The target was acyl-CoA binding domain containing 7 from the killifish Nothobranchius furzeri, or possibly one domain of it. Its site was largely helical, with exposed aliphatic and aromatic side chains bordered by polar ones, and the binder was a 74-residue, three-helix miniprotein.

Target sequence: LTETQFLMINLIIIIRIKNNKLCIFWKPTNEELLTLYGLYKQVLVGDVNTERPTVDPTGKAKWDAWQSRKGMSKDDAMATYITEANGIISKYGM

Starting binder: DEEDEELLREIARGAEILVRANISPELLASAGIAAVRKLERIADGEEDEERREAIRRIARDIEEFVLEILRENQ

Predicted starting complex, target first:
Amino acid sequence: LTETQFLMINLIIIIRIKNNKLCIFWKPTNEELLTLYGLYKQVLVGDVNTERPTVDPTGKAKWDAWQSRKGMSKDDAMATYITEANGIISKYGM
Amino acid sequence: DEEDEELLREIARGAEILVRANISPELLASAGIAAVRKLERIADGEEDEERREAIRRIARDIEEFVLEILRENQ
């Protein structure tokens, strides 16, 4: 089930952060992380519903990543998030 | 680097809130089992001992985390 896989990925990410010292070998690039962030926001919130930040470069990048997913259904965003996250996990041996 | 870790922490924070909310116990248990199986398969293929043990530690911590949440909702 897509929801089971989505939650599985989220559990892995939660525990990766809680064990940050143990998992130093798993370090996705900024681009990979922005991809996951945008998809995650699209799943939980839907289409971007805020204005683009004017000052904060990190906030602009996050907003742009989210905005780039505008129009994706919850199901499509979930499937893409799972595919992207699995690719990252496979790339780093995790 | 620090911006990368902040993004990952933000995703993890939101994911934890979701997991601790009104999630079906069956869905959570199934996801936990799937996560452990996935990580054990990756660990079995990992040649480096330190990486292999780290991955298995994450799998065990997922089990403990899921059980903690399930007990909290009793």
């Amino acid at each position: 089930l897509t929801e089971t896989q989505f939650l599985m990925i989220n559990l892995i990410i939660i525990i990766r952060i809680k064990n940050n010292k143990l998992c130093i070998f798993w370090k996705p690039t900024n681009e990979e992380l922005l991809t996951l962030y945008g998809l995650y926001k699209q799943v939980l919130v839907g289409d971007v519903n805020t204005e683009r930040p004017t000052v904060d470069p990190t906030g602009k990048a996050k907003w742009d990543a989210w905005q780039s997913r505008k129009g994706m259904s919850k199901d499509d965003a979930m499937a893409t998030y799972i595919t992207e996250a699995n690719g990252i996990i496979s790339k780093y041996g995790m | 680097d620090e911006e990368d870790e902040e993004l990952l922490r933000e995703i993890a924070r939101g994911a934890e809130i979701l997991v601790r909310a009104n999630i079906s116990p069956e869905l959570l248990a199934s996801a936990g089992i799937a996560a452990v199986r996935k990580l054990e398969r990756i660990a079995d293929g990992e040649e480096d001992e330190e990486r292999r043990e780290a991955i298995r530690r994450i799998a065990r911590d997922i089990e403990e985390f899921v059980l903690e949440i399930l007990r909290e909702n009793q």

All structures and binding effects described here were computed, and none was measured. Each candidate carried substitutions in the binder and was compared with the current lead, initially the starting design.

The first candidate combined Glu5 to Lys, Arg9 to Glu and Phe65 to Leu. Glu5 had paired with target Arg16, Arg9 had touched Ile17, and Phe65 had covered Leu11, Ile14, Ile15 and Lys18. The variant was predicted to bind less strongly. The salt bridge disappeared and Leu65 reached only Leu11 and Ile15, so both charge pairing and hydrophobic coverage probably suffered.

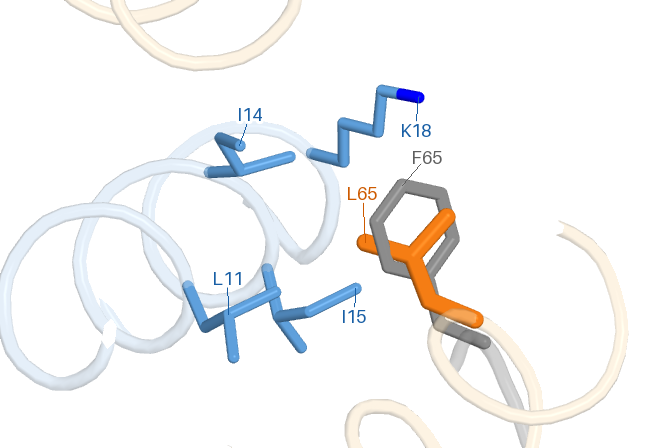
Phe65 to Leu beside target Leu11, Ile14, Ile15 and Lys18, with the old side chain gray, the new one orange and target residues blue. Each close-up shows one of several predicted models, with close polar atoms joined by dashes; a bond that most other predictions lack is treated as absent in the text.

Next came Leu7 to Ile, Glu10 to Arg and Arg51 to Leu. Leu7 had nestled among target Leu33, Leu34, Tyr37 and Lys62, Glu10 had paired with Lys62, and Arg51 had hydrogen-bonded to the Tyr92 backbone. This set fell far below the current lead in predicted binding. Ile7 met only Thr58, Arg10 switched to Asp56, and Leu51 lost the hydrogen bond. The new salt bridge apparently could not repay these losses.

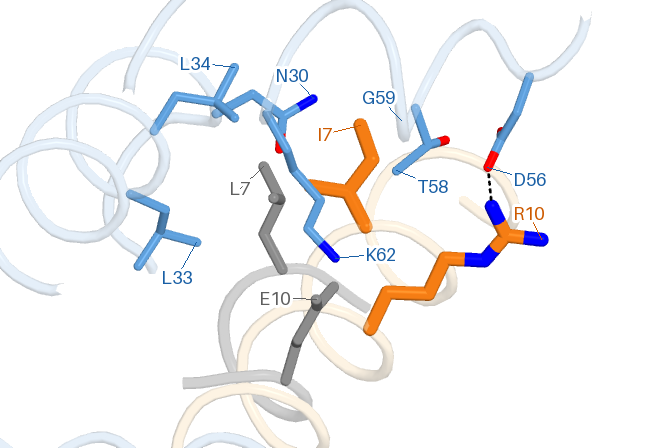
Leu7 to Ile and Glu10 to Arg near target Leu33, Leu34, Asp56, Thr58 and Lys62.

Leu8 to Ser, Lys38 to Glu and Arg51 to Ser replaced residues that had touched, respectively, target Arg16, Ile17, Trp26 and Leu33; Met8, Asn86 and Ile89; and Phe25 and Tyr92. Modelled binding worsened greatly, and no reliable arrangement emerged. Serine could hardly fill the leucine's hydrophobic niche, although the other changes may have mattered too.

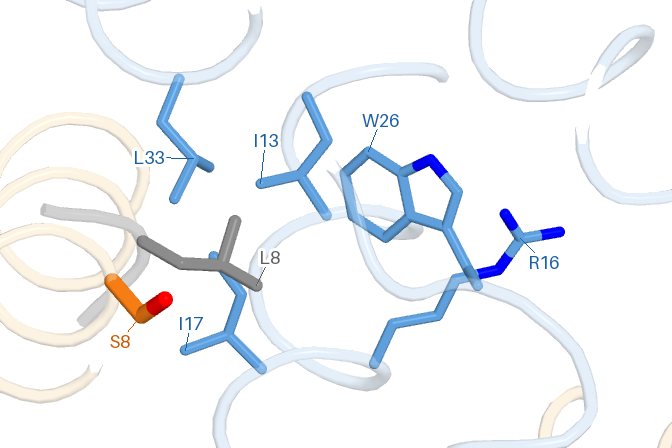
Leu8 to Ser near target Arg16, Ile17, Trp26 and Leu33.

Another candidate placed valine at Asp4, Ile23 and Phe65. Asp4 had hydrogen-bonded to target Asn30, Ile23 had touched Leu7, and Phe65 had covered the patch around Leu11. This binder was expected to engage far less tightly, and could not be placed with confidence. Losing both a polar anchor and a broad ring was a plausible cause.

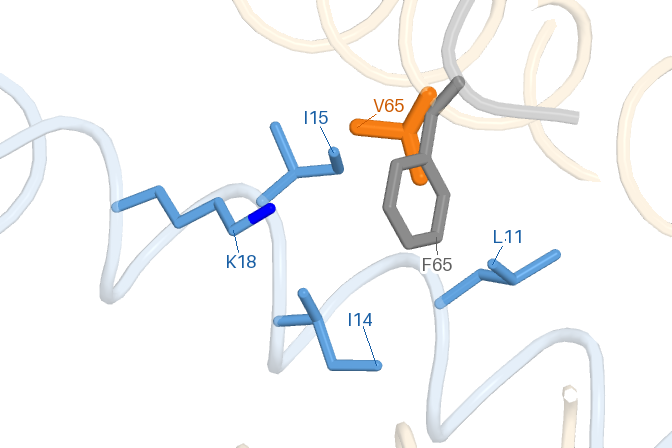
Phe65 to Val beside target Leu11, Ile14, Ile15 and Lys18.

Ile23 to Val was then joined by Ala54 to Val and Ile62 to Val. The original residues had met target Leu7; Leu22 and Phe25; and Leu11, Ile12 and Ile15. The computed verdict was roughly steady, and the lead stayed. Val54 added Cys23, Val23 only grazed Leu7, and Val62 kept just Ile15, suggesting some tolerance for trimming at these isoleucines.

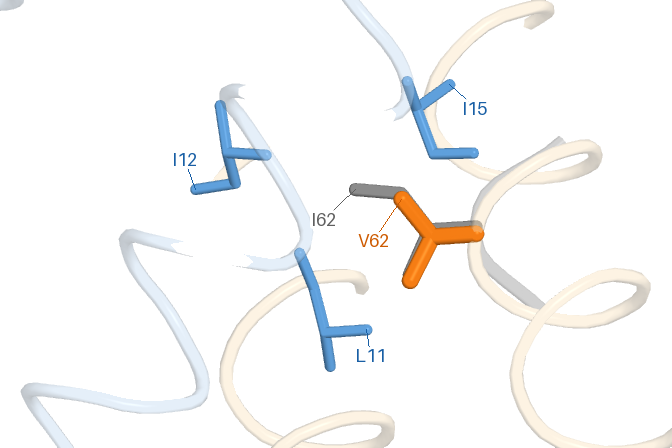
Ile62 to Val beside target Leu11, Ile12 and Ile15.

Arg9 to Thr, Ile23 to Pro and Glu46 to Asp altered contacts with target Ile17 and Leu7, plus a loop position with no regular partner. The complex was predicted to form about as readily, leaving the lead unchanged. Thr9 skimmed Ile17, while Pro23 and Asp46 had no lasting contacts, so these positions seemed peripheral.

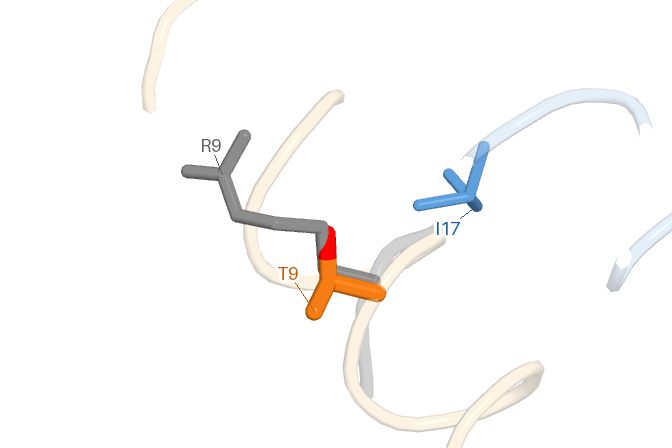
Arg9 to Thr beside target Ile17.

The next candidate carried Asp4 to Val, Arg9 to Tyr and Glu16 to Leu, where the old residues had met target Asn30 and Leu33, Ile17, and Ile14 and Lys18. It was predicted to bind much less strongly. Val4 and Leu16 kept nonpolar contacts but lost the hydrogen bond to Asn30 and the salt bridge to Lys18, and Tyr9 scarcely reached Ile17. Hydrophobic groups seemed poor replacements along this polar rim.

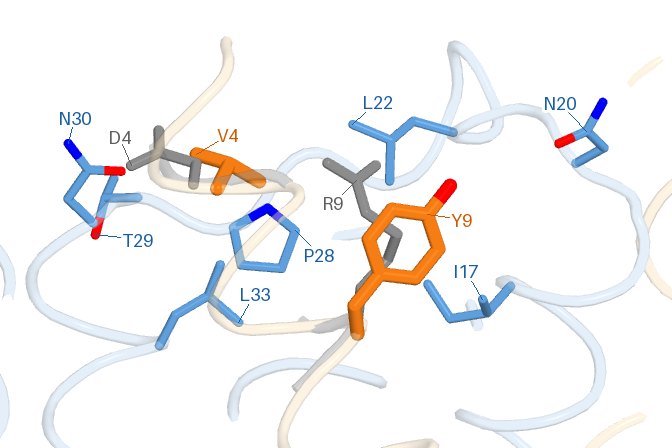
Asp4 to Val and Arg9 to Tyr near target Ile17, Asn30 and Leu33.

Glu5 to Pro, Ile55 to Leu and Arg57 to Gln changed the partners of target Arg16, Met94 and Leu22. The set underperformed the current lead in the prediction. Leu55 retained Met94, but Gln57 left Leu22, Pro5 made no stable contact, and the binder's N-terminal contacts rearranged. Losing the Arg16 salt bridge again may have contributed.

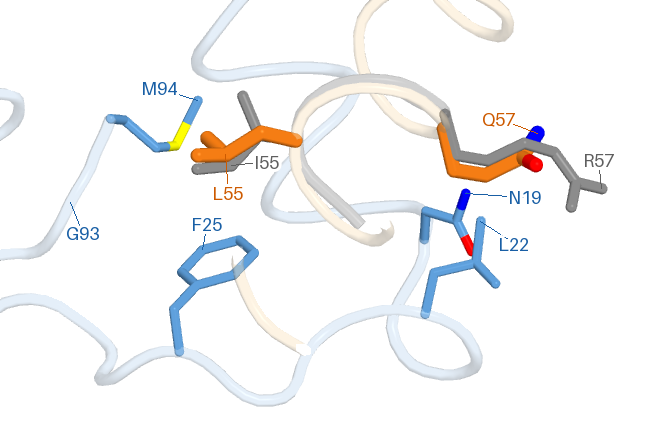
Ile55 to Leu and Arg57 to Gln near target Asn19, Leu22 and Met94.

Glu10 to Asp, Ala35 to Val and Ala54 to Glu followed. Glu10 had met target Tyr37 and Lys62, Ala35 had faced Met8 and Ile12, and Ala54 had faced Leu22 and Phe25. Computed binding worsened sharply. Asp10 kept its partners and added a backbone hydrogen bond to Tyr40, Val35 kept its own, and Glu54 traded Phe25 for Ile24. Crowding at 35 or a charge against nonpolar surface at 54 might explain the result.

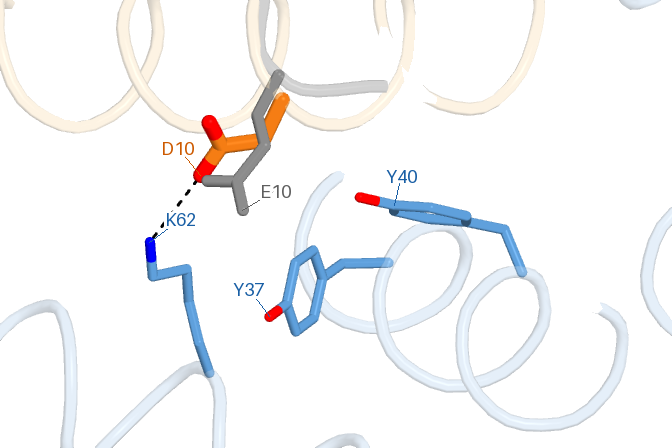
Glu10 to Asp beside target Tyr37, Tyr40 and Lys62.

Glu3 to Met, Ala12 to Gly and Leu28 to Asn replaced a hydrogen bond to target Thr58 and contacts with Ile13, Ile17 and Leu11. This binder was modelled as engaging less tightly. Met3 lay against Asn30 and Thr58, but Gly12 and Asn28 made only glancing contacts. Glycine probably cost helix stability as well as packing.

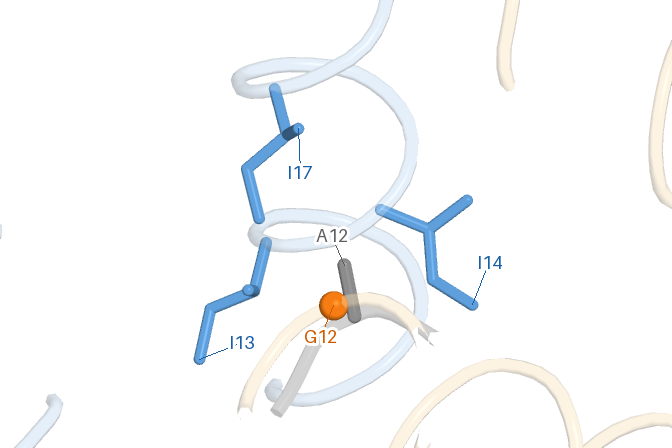
Ala12 to Gly beside target Ile13, Ile14 and Ile17.

Then came Glu3 to Val, Ala34 to Leu and Ile58 to Asp. Glu3 had bonded to target Thr58, Ala34 had touched Met8, and Ile58 had touched Ile15 and Cys23. Predicted binding improved, and this became the current lead. Val3 made only faint contacts and Leu34 stayed on Met8, while Asp58 kept Ile15, reached Arg16 and hydrogen-bonded to Asn19. A carboxylate plausibly suited those polar neighbours, though its effect was not isolated.

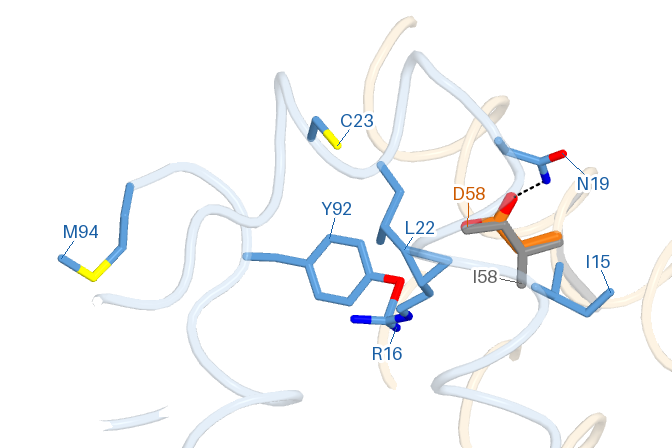
Ile58 to Asp near target Ile15, Arg16, Asn19 and Cys23.

On that background, Leu18 to Phe, Ala31 to Pro and Asp61 to Gln altered residues facing target Phe6 and Leu44, Leu7 and Met8, and Ile15 and Asn19. The complex was expected to form far less readily, and no dependable pose was found. Proline may have distorted the second helix, or the larger ring may not have fitted.

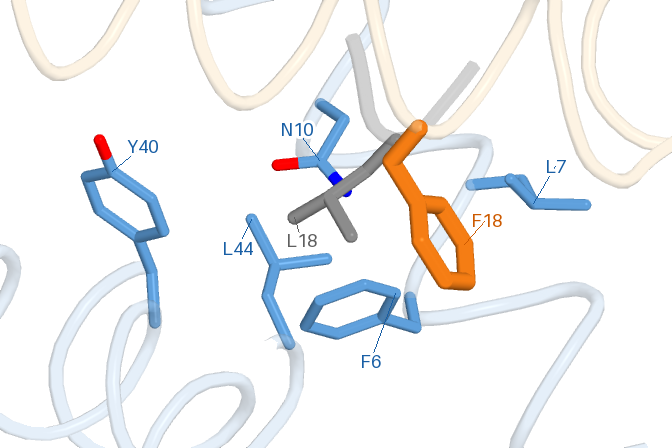
Leu18 to Phe near target Phe6, Tyr40 and Leu44.

Val19 to Ile, Asn22 to Ser and Leu34 to Val came next. Val19 had touched target Asn10, Leu11 and Ile14, Asn22 had touched Leu7, and Leu34 had touched Met8. The variant was predicted to bind less strongly. Ile19 shifted to Leu7 and Leu11, Ser22 lost contact, and Val34 retained Met8. Binder Ile11 also lost two partners, hinting that the first helix sat less snugly.

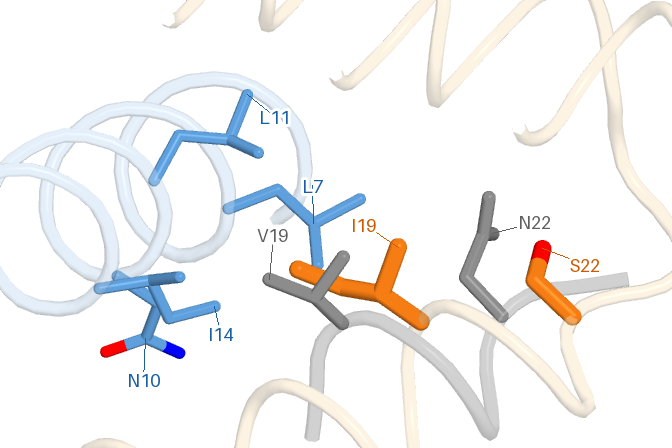
Val19 to Ile and Asn22 to Ser near target Leu7, Asn10, Leu11 and Ile14.

Ile11 to Leu, Ala15 to Gln and Ala31 to Met changed residues set against target Ile17, Leu33 and Tyr37; Asn10 and Ile14; and Leu7 and Met8. The set stood far below the current lead in computed binding and gave no trustworthy placement. The alanines likely occupied spaces too tight for long side chains.

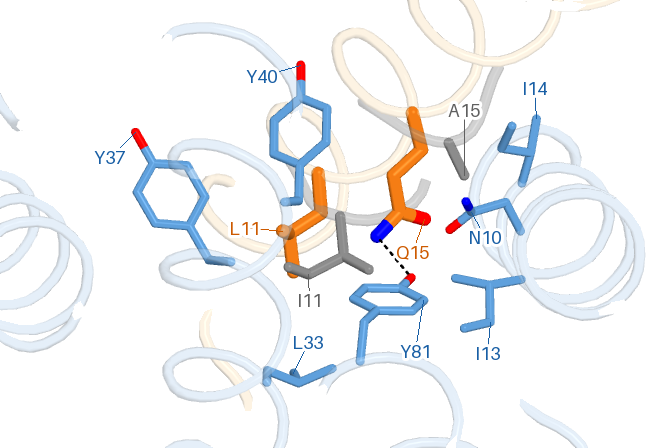
Ile11 to Leu and Ala15 to Gln near target Asn10, Ile14, Leu33 and Tyr37.

Another candidate combined Asn22 to Ile, Ser30 to Lys and Lys38 to Ile. Asn22 had touched target Leu7, Ser30 had brushed Thr4, and Lys38 had lain along Met8 and Ile12 while hydrogen-bonding to Asn86. Predicted binding worsened greatly. Ile22 kept Leu7 and Lys30 rested on Thr4, but Ile38 held only Met8, perhaps because it lacked lysine's reach and polar tip.

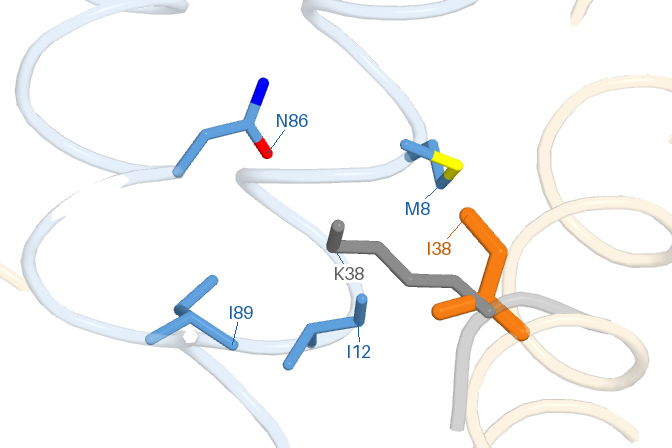
Lys38 to Ile near target Met8, Ile12 and Asn86.

Glu10 to Asp returned alongside Leu18 to Ile and Leu39 to Phe. Glu10 had bonded to target Tyr40 and Lys62, Leu18 had touched Phe6 and Leu44, and Leu39 had touched Ile12. This binder was expected to engage more tightly and became the current lead. All three kept their partners, with Asp10 adding Tyr37, Ile18 adding Asn10 and Phe39 adding Arg16. Broader packing probably helped, and Asp10 alone seemed unlikely to explain the earlier setback.

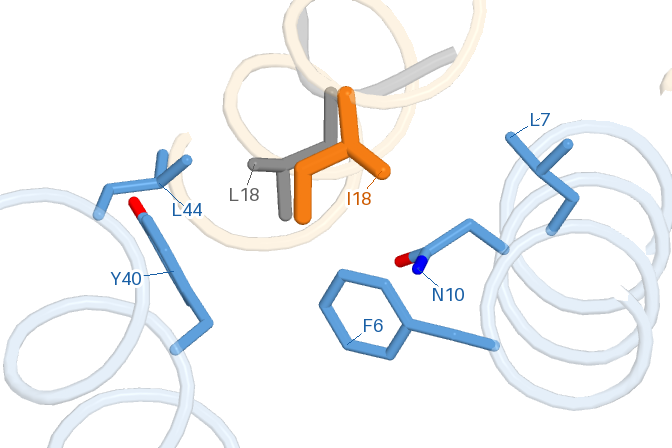
Leu18 to Ile near target Phe6, Asn10 and Leu44.

Glu2 to Pro, Ala12 to Pro and Leu34 to Ala altered a backbone hydrogen bond to target Asn30 and contacts with Ile17 and Met8. The computed verdict was weaker binding. Pro12 and Ala34 kept their partners, but Pro2 only brushed Thr58, and binder Asp4 lost its bonds to Asn30 and Thr58. Proline, which lacks an amide hydrogen, may have disturbed the first helix and the loop before it.

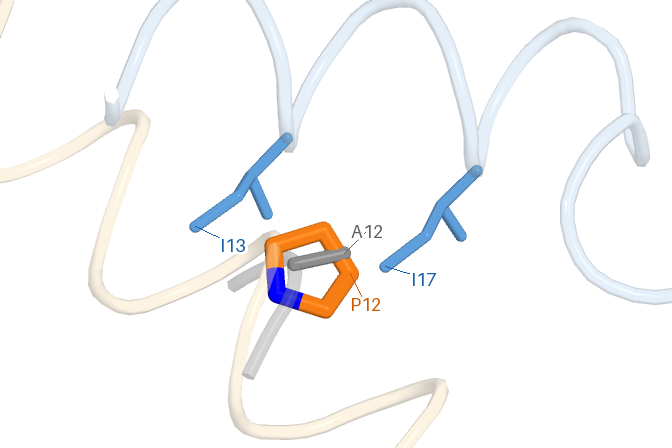
Ala12 to Pro beside target Ile13 and Ile17.

Ile23 to Gly, Ile42 to Arg and Ile62 to Val followed. Ile23 by then had no regular partner, Ile42 had touched target Gly93, and Ile62 had touched Ile12 and Ile15. The complex was predicted to form more readily, making this the current lead. Gly23 remained free, Arg42 lay against Met94, Val62 kept Ile15, and binder Phe39 gained Ile15. The smaller valine may have made room for that ring, but the contacts did not clearly explain the gain.

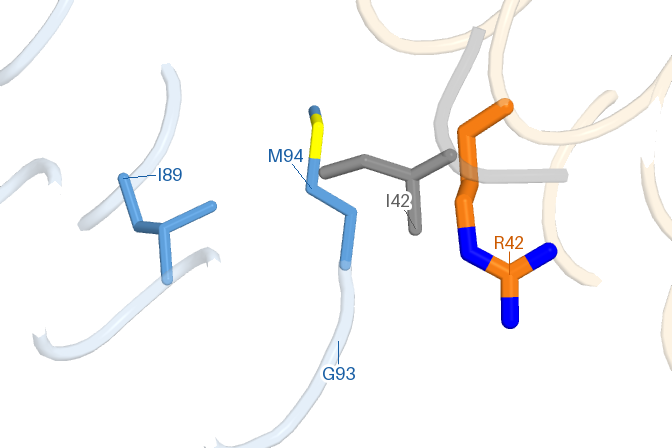
Ile42 to Arg near target Ile89, Gly93 and Met94.

Asp10 to Glu, Ala31 to Asn and Asp58 to Ile changed the partners of target Tyr37, Tyr40 and Lys62; Leu7 and Met8; and Ile15, Arg16 and Asn19. The variant was predicted to bind far less strongly. Glu10 preserved its contacts, but Asn31 made only faint ones, and Ile58 touched just Leu22, giving up a salt bridge and a hydrogen bond. Those two positions were the likelier causes.

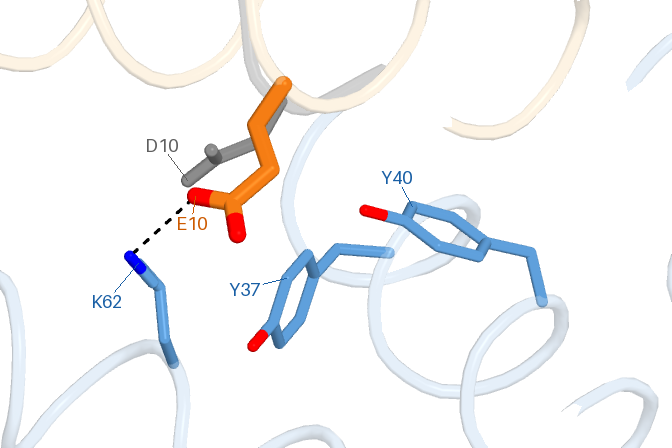
Asp10 to Glu beside target Tyr37, Tyr40 and Lys62.

The best design therefore carried Val3, Asp10, Ile18, Gly23, Leu34, Phe39, Arg42, Asp58 and Val62. Its interface was confidently modelled, and its predicted binding far exceeded that of the start.

Final binder: DEVDEELLRDIARGAEIIVRANGSPELLASAGILAVRKFERRADGEEDEERREAIRRDARDVEEFVLEILRENQ

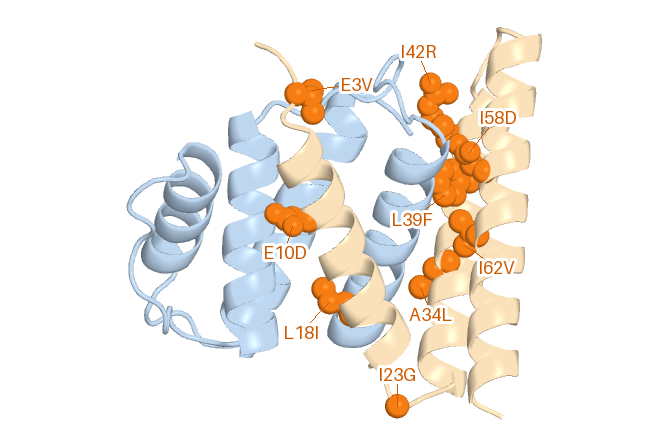
The final complex, with the target pale blue, the binder pale orange and side chains that differ from the start as orange spheres.

With substitutions tested only in groups, individual preferences remained inferences. The predictions favored a hydrophobic centre: binder Leu7, Leu8 and Ile11 against the target surface around Ile17, Leu33 and Tyr37, Ile18 against Phe6 and Leu44, and aromatic rings at 39 and 65 over Ile12 and Ile15, and Leu11 and Ile14, respectively. They favored alanine at the close approaches, binder positions 12, 15 and 31. Around the rim, they favored an acid at binder 10 for target Lys62, Asp4 near Asn30 and Thr58, Asp58 for Arg16 and Asn19, and a long lysine at 38 across Met8 and Ile12. They disfavored sets that shrank Leu8 or Phe65, enlarged Ala15 or Ala31, put proline or glycine in the helices, or exchanged these polar anchors for hydrophobic side chains.